An arginine dominated one end of the site, reaching out from a target helix toward two aspartates of the binder. The target was a VapC family toxin from a type II toxin-antitoxin system of Catalimonadaceae, and the binder was a helical minibinder of 70 residues. Every structure and outcome here was computed, and none was measured.

Target sequence: MIDSNIVIYGSQAGYQYLRDYLGKQNIAISKVTLIEVLGYHLLKENEKIRLGQILSTCHQFTIDDVIIQKSIDLKQQKKMSLGDAIIAATALHYQRLLVTANTSDFSWISDLQIHNPIH

Starting binder: NPPSPNETPEERRQRLRDKRLDIELMRDLYENHVERLAEAIASGASPAEIEYLRRRVEKLGRKYERVIAQ

Predicted complex (target, then binder):
């Protein structure tokens, strides 16, 4: 499972090694990532299309009541953004490796496996 | 895909960088899915997994061909 920053990096020049890493597996996102990535008000049309190409190769998890409850429980334990809480809750629930450049934001969460793919 | 009639030199350089990136991105997505399909066949993956990857390779191949042709 990947976060918004990994989607953004994967759309950029110089990140072929990241696209190769991601392409070797069935990657997933939370639907919150669609909002975070595609909701940027300065996003150019060509950037939106490129981001859409990567997002279309991902499985997309909905934010259902189970994910909402897990997100609430995480936010009660430590200050974290709404987006980070939803992403971590989703990765925990579906037992997915969380792939992120910001491992310190999530490393306090027990049972969450984390990998930083950025060189 | 056609340039704006009032394109500046800086805008032209950015358009060409964007086109190169589009080619590289679609090539990487396509080739990575071709590799996944080959690995799935070699490892005896389920027919459903192979069919899913085959359809994805076909779709990405058409997108890649379109990007190159521009």
């Amino acid at each position: 499972m990947i976060d918004s920053n990994i989607v953004i990096y994967g759309s950029q020049a110089g990140y072929q090694y990241l696209r190769d890493y991601l392409g070797k597996q069935n990657i997933a996102i939370s639907k919150v990532t669609l909002i975070e990535v595609l909701g940027y008000h300065l996003l150019k049309e060509n950037e939106k299309i490129r981001l859409g190409q990567i997002l279309s190769t991902c499985h997309q998890f909905t934010i259902d009541d189970v994910i909402i409850q897990k997100s609430i429980d995480l936010k009660q334990q430590k200050k974290m953004s709404l987006g980070d809480a939803i992403i971590a809750a989703t990765a925990l629930h579906y037992q997915r490796l969380l792939v992120t450049a910001n491992t310190s934001d999530f490393s306090w969460i027990s049972d969450l496996q984390i990998h930083n793919p950025i060189h | 895909n056609p340039p704006s009639p009032n394109e500046t030199p800086e805008e032209r350089r950015q358009r060409l960088r964007d086109k190169r990136l589009d080619i590289e991105l679609m090539r990487d997505l396509y080739e990575n899915h071709v590799e996944r399909l080959a690995e799935a066949i070699a490892s005896g993956a389920s027919p459903a997994e192979i069919e899913y990857l085959r359809r994805r390779v076909e779709k990405l191949g058409r997108k890649y061909e379109r990007v190159i042709a521009q």

That arginine was target R50, paired with binder D18 and D22. The binder's first helix ran along the site, while its second reached target Q53, S56 and T57. Each variant was compared with the reference, the best design so far, and all substitutions were in the binder.

The first variant combined R to E at position 36 with E to K at position 49. R36 had rested on target G23 and hydrogen-bonded to target N26, which E49 only grazed. The modelled interface deteriorated sharply. No reliable pose emerged, and neither charge reversal could be blamed separately.

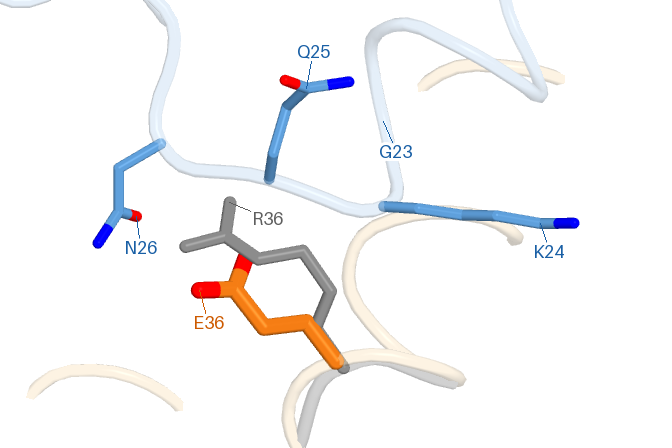
R to E at position 36, overlaid on the earlier pose near target G23, K24, Q25 and N26, with the old side chain gray, the new one orange and target residues blue. Here and below, any dashes link polar atoms that lie close in one sampled model; the description keeps to bonds found in a majority of the models.

D to Y at position 22 replaced a salt-bridge partner of target R50. Predicted binding was much weaker. The binder had no well-defined placement, probably because a bulky, neutral ring could not stand in for a carboxylate beside arginine.

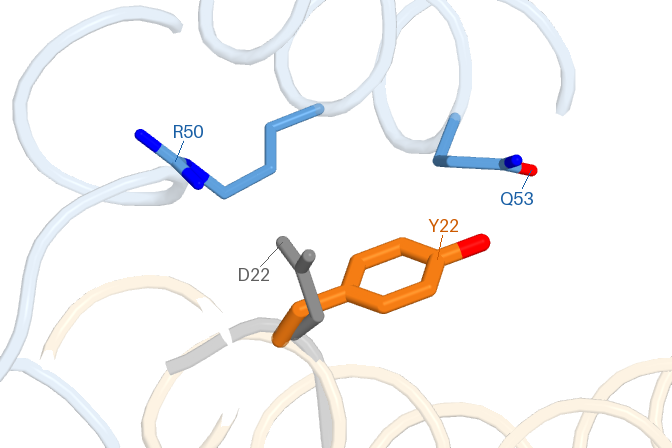
D to Y at position 22, overlaid on the earlier pose near target R50 and Q53.

P to K at position 2 altered a loop residue with no lasting target contact. It was predicted to be neutral. The lysine also stayed clear of the target.

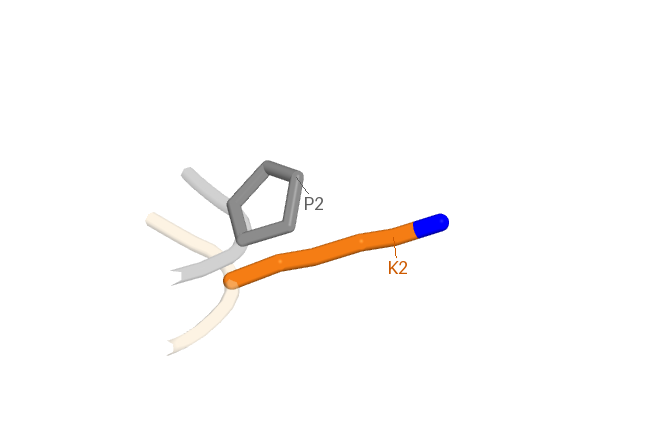
P to K at position 2, with no target residue close enough to draw.

The next variant paired that same substitution with K to D at position 63, where the lysine on the second helix had hydrogen-bonded to and lain against target Q53. The modelled interface deteriorated. D63 hardly reached Q53, and since the loop substitution alone had been neutral, the short, acidic aspartate was the likely cause.

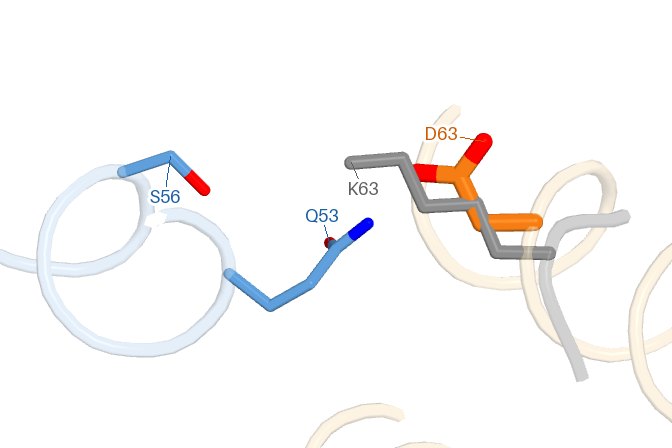
K to D at position 63, near target Q53 and S56.

K to N at position 63 put an uncharged amide in place of that partner of target Q53. Predicted binding was weaker. Asparagine also made only glancing contact, suggesting that avoiding a negative charge was not enough and that reach mattered.

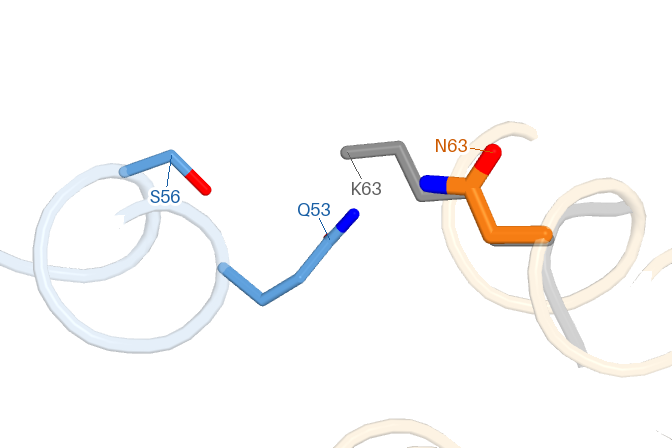
K to N at position 63, near target Q53 and S56.

L to Q at position 21 came with D to T at position 28. L21 had nestled against target Q12, A13 and R50, while D28 touched target Q16 and formed a salt bridge with target R19. The pair was predicted to be strongly deleterious. No dependable pose remained, and the loss of either the nonpolar packing or the charge pair could have been responsible.

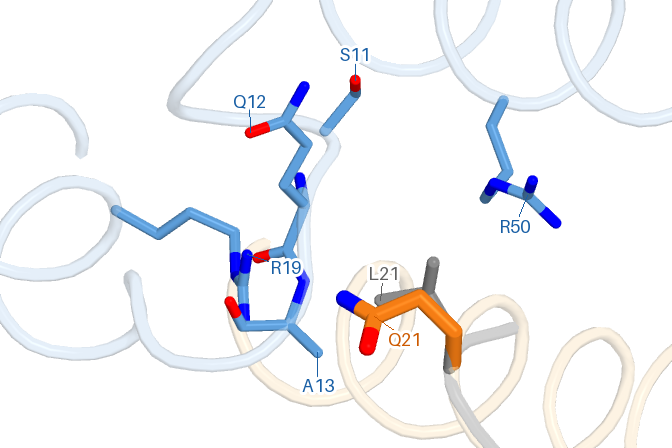
L to Q at position 21, overlaid on the earlier pose near target S11, Q12, A13, R19 and R50.

N to A at position 32 shortened a residue that had hydrogen-bonded to the backbone of target R19 and touched target G23. The modelled interface improved, making this the reference. A32 sat against target D20 and G23, and binder L25 gained contact with target S11 and Q53. Glycine leaves a helix surface open, so a small, helix-favoring alanine probably let the two helices fit more snugly.

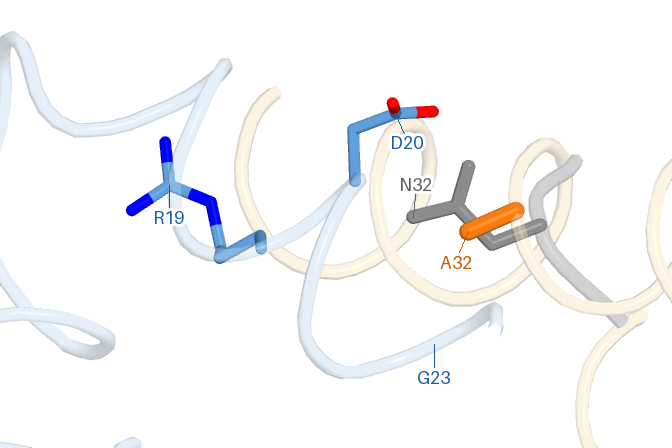
N to A at position 32, near target R19, D20 and G23.

H to F at position 33 exchanged a ring lying against target G23 and T57. Predicted binding was weaker. F33 kept only T57, and the packing recently gained by binder L25 disappeared, as did that of A32 on target D20. The larger, nonpolar ring may have disturbed the close fit.

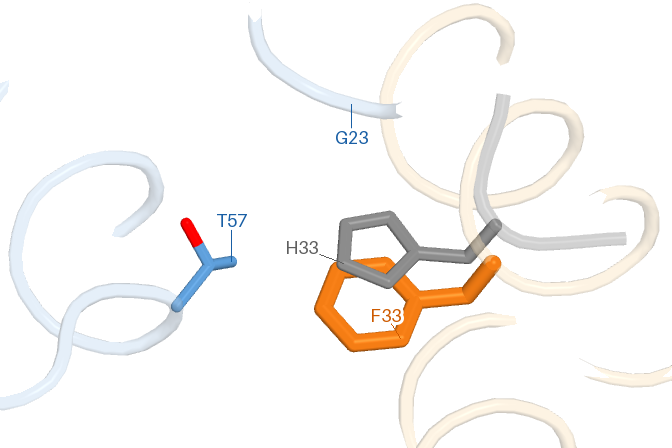
H to F at position 33, near target G23 and T57.

R to K at position 12 involved a first-helix residue without a stable target contact. The modelled interface was essentially as good as before. K12 found no partner either, and a new hydrogen bond from binder K63 to target S56 brought no evident benefit.

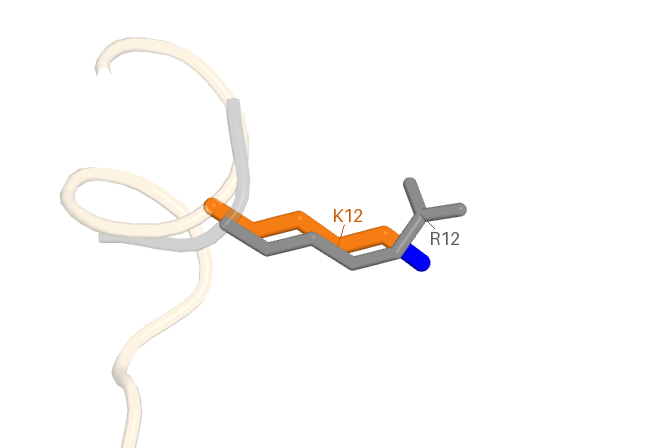
R to K at position 12, with no target residue within drawing distance.

P to E at position 47 changed a second-helix residue that also lay off the interface. The effect was predicted to be neutral. The glutamate made no persistent contact with the target.

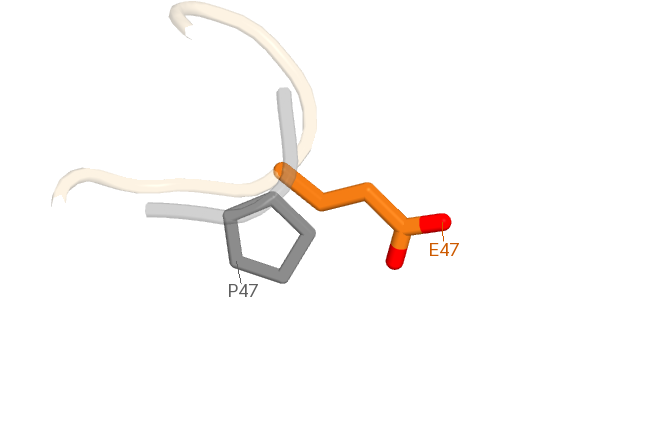
P to E at position 47, with no target residue nearby to draw.

K to N at position 63 was then made in the A32 reference, where the lysine still engaged target Q53. Predicted binding was weaker here too. N63 retained the hydrogen bond but not the packing, and binder A32 lost target D20. Lysine's long chain, and perhaps its charge, apparently offered more than a hydrogen bond alone.

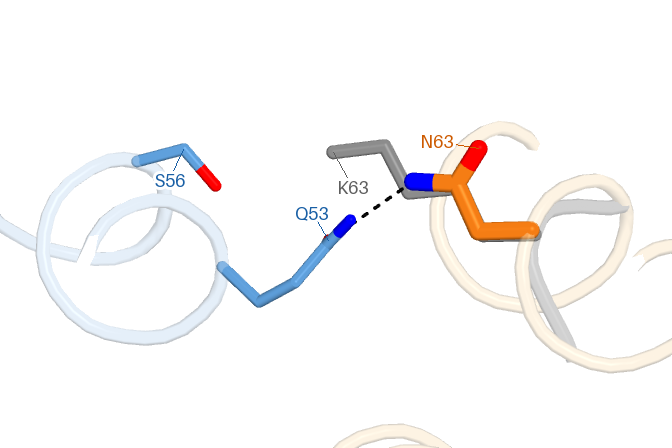
K to N at position 63 in the A32 design, near target Q53 and S56.

R to H at position 36 replaced an arginine that now touched target K24 and hydrogen-bonded to target N26 and the Q25 backbone. Predicted binding was stronger, and the variant became the reference. H36 lay against K24 and Q25 and hydrogen-bonded to the backbone of target G23, while binder L29 gained target R19. A compact polar ring plausibly suited this helix end, and it reduced the positive charge near K24.

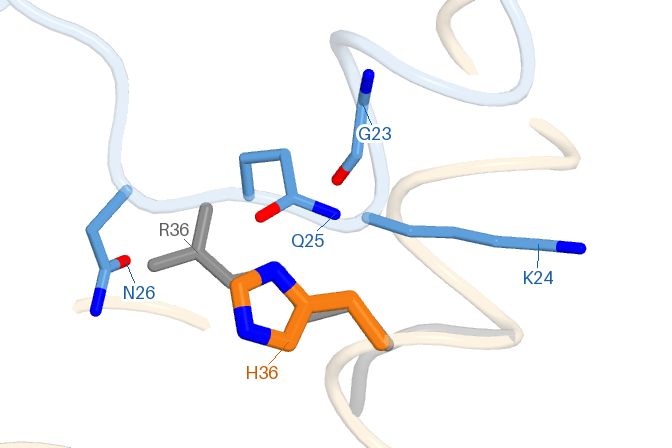
R to H at position 36, near target G23, K24, Q25 and N26.

H to Q at position 36 swapped that ring, with its contacts to target G23, K24 and Q25, for an amide. The modelled interface deteriorated greatly. Q36 hydrogen-bonded to target N26 instead, and binder L29, A32 and E35 each lost packing. Polarity without the ring's shape seemed insufficient.

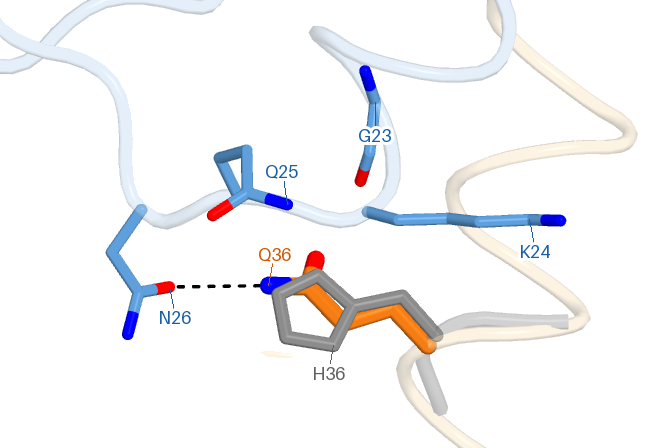
H to Q at position 36, near target G23, K24, Q25 and N26.

H to L at position 36 set a nonpolar side chain in the same spot. This was predicted to be highly deleterious. L36 merely brushed target G23 and Q25, and contacts shifted as far away as binder L25. A branched hydrocarbon probably matched this polar edge poorly.

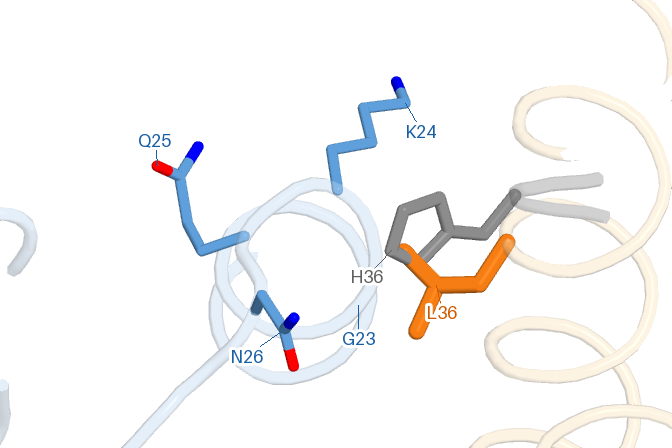
H to L at position 36, near target G23, K24, Q25 and N26.

L to K at position 60 changed a second-helix residue that only skimmed target T57. Predicted binding was weaker. K60 hydrogen-bonded to target S56 and the Q53 backbone, but binder H33 and H36 lost contacts with target G23, and binder R56 lost its packing on T57. The new bonds may have come at the expense of the surrounding fit.

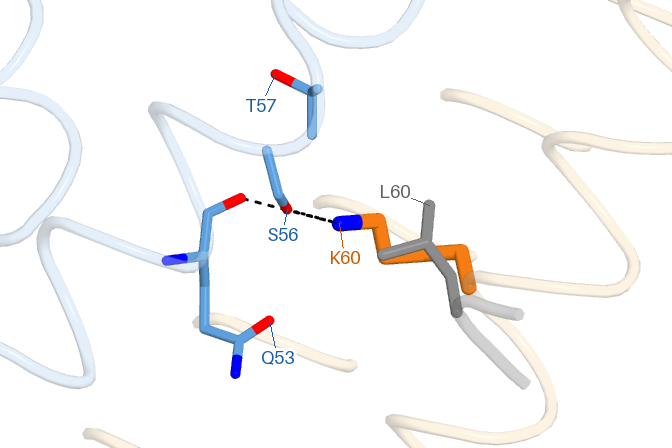
L to K at position 60, near target Q53, S56 and T57.

L to I at position 53 was combined with R to K at position 56. L53 had grazed target N26, and R56 had rested on target T57 and hydrogen-bonded to its backbone. Together they were predicted to be beneficial, and both were carried forward. Their own contacts were unchanged, but binder H36 and E49 engaged N26 and binder L60 settled on T57, although H36 lost its bond to target G23. A subtle repacking was plausible, with neither substitution separately creditable.

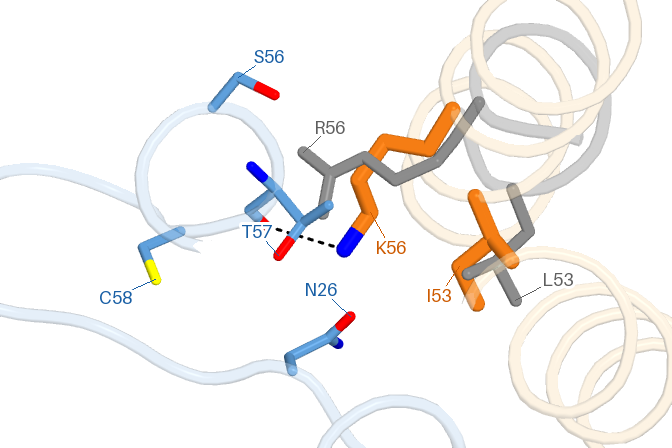
R to K at position 56 and L to I at position 53, near target N26, S56, T57 and C58.

A to G at position 32 removed the methyl group that sat on target D20 and G23. The modelled interface deteriorated. G32 scarcely touched the target, and binder L29 and H33 each lost a contact. Glycine presumably left a gap and made the helix less stable.

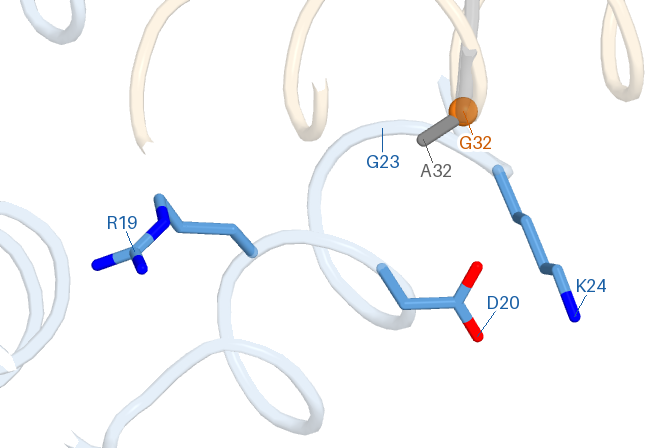
A to G at position 32, near target R19, D20, G23 and K24.

L to Y at position 25 accompanied D to H at position 28. L25 had fitted among target S11, R19, R50 and Q53, while D28 touched target Q16 and paired with R19. Predicted binding was far weaker. No credible pose was found, which could have reflected crowding by tyrosine, the lost salt bridge, or both.

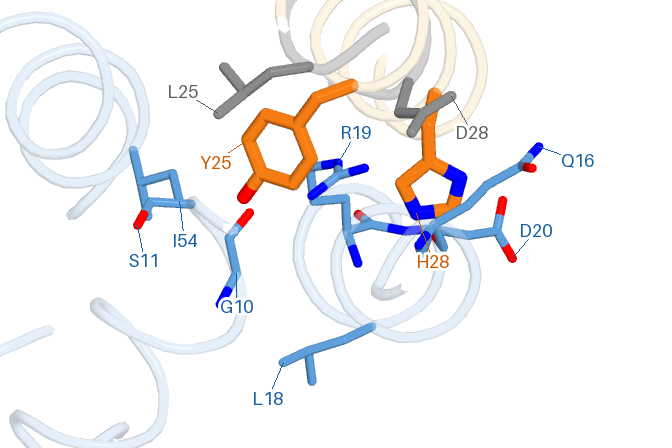
L to Y at position 25 and D to H at position 28, overlaid on the earlier pose near target S11, Q16, R19, D20 and I54.

The best design overall carried A32, H36, I53 and K56. Its interface was modelled with confidence, and its predicted binding was far stronger than at the start.

Final binder: NPPSPNETPEERRQRLRDKRLDIELMRDLYEAHVEHLAEAIASGASPAEIEYIRRKVEKLGRKYERVIAQ

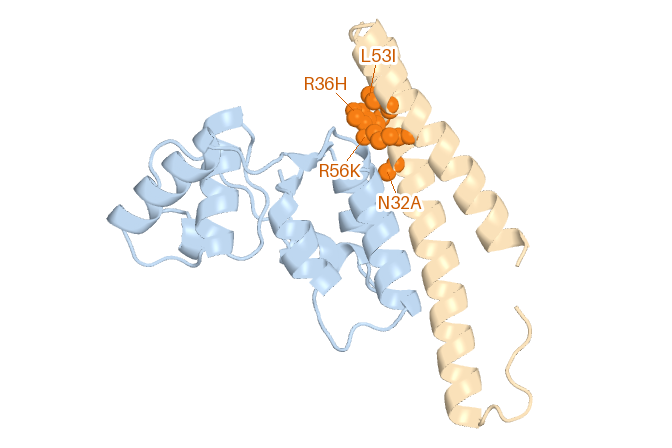
The final complex, with the target pale blue, the binder pale orange and side chains differing from the start as orange spheres.

The predictions favored carboxylates facing the target's arginines, with binder D18 and D22 at R50 and binder D28 at R19, and leucines at binder positions 21, 25 and 29 packed around them. Of these, only D22 was substituted alone. Near target G23 and the following loop, they favored alanine at binder position 32 and histidines at 33 and 36. On the second helix, they preferred a long lysine at 63 for target Q53, leucine at 60 by target T57, and I53 and K56 as a pair.

They disfavored aromatic bulk at 22, phenylalanine at 33, glycine at 32, glutamine or leucine at 36, lysine at 60 and short side chains at 63. Substitutions away from the interface made little difference, and close fit generally appeared to matter more than an extra hydrogen bond.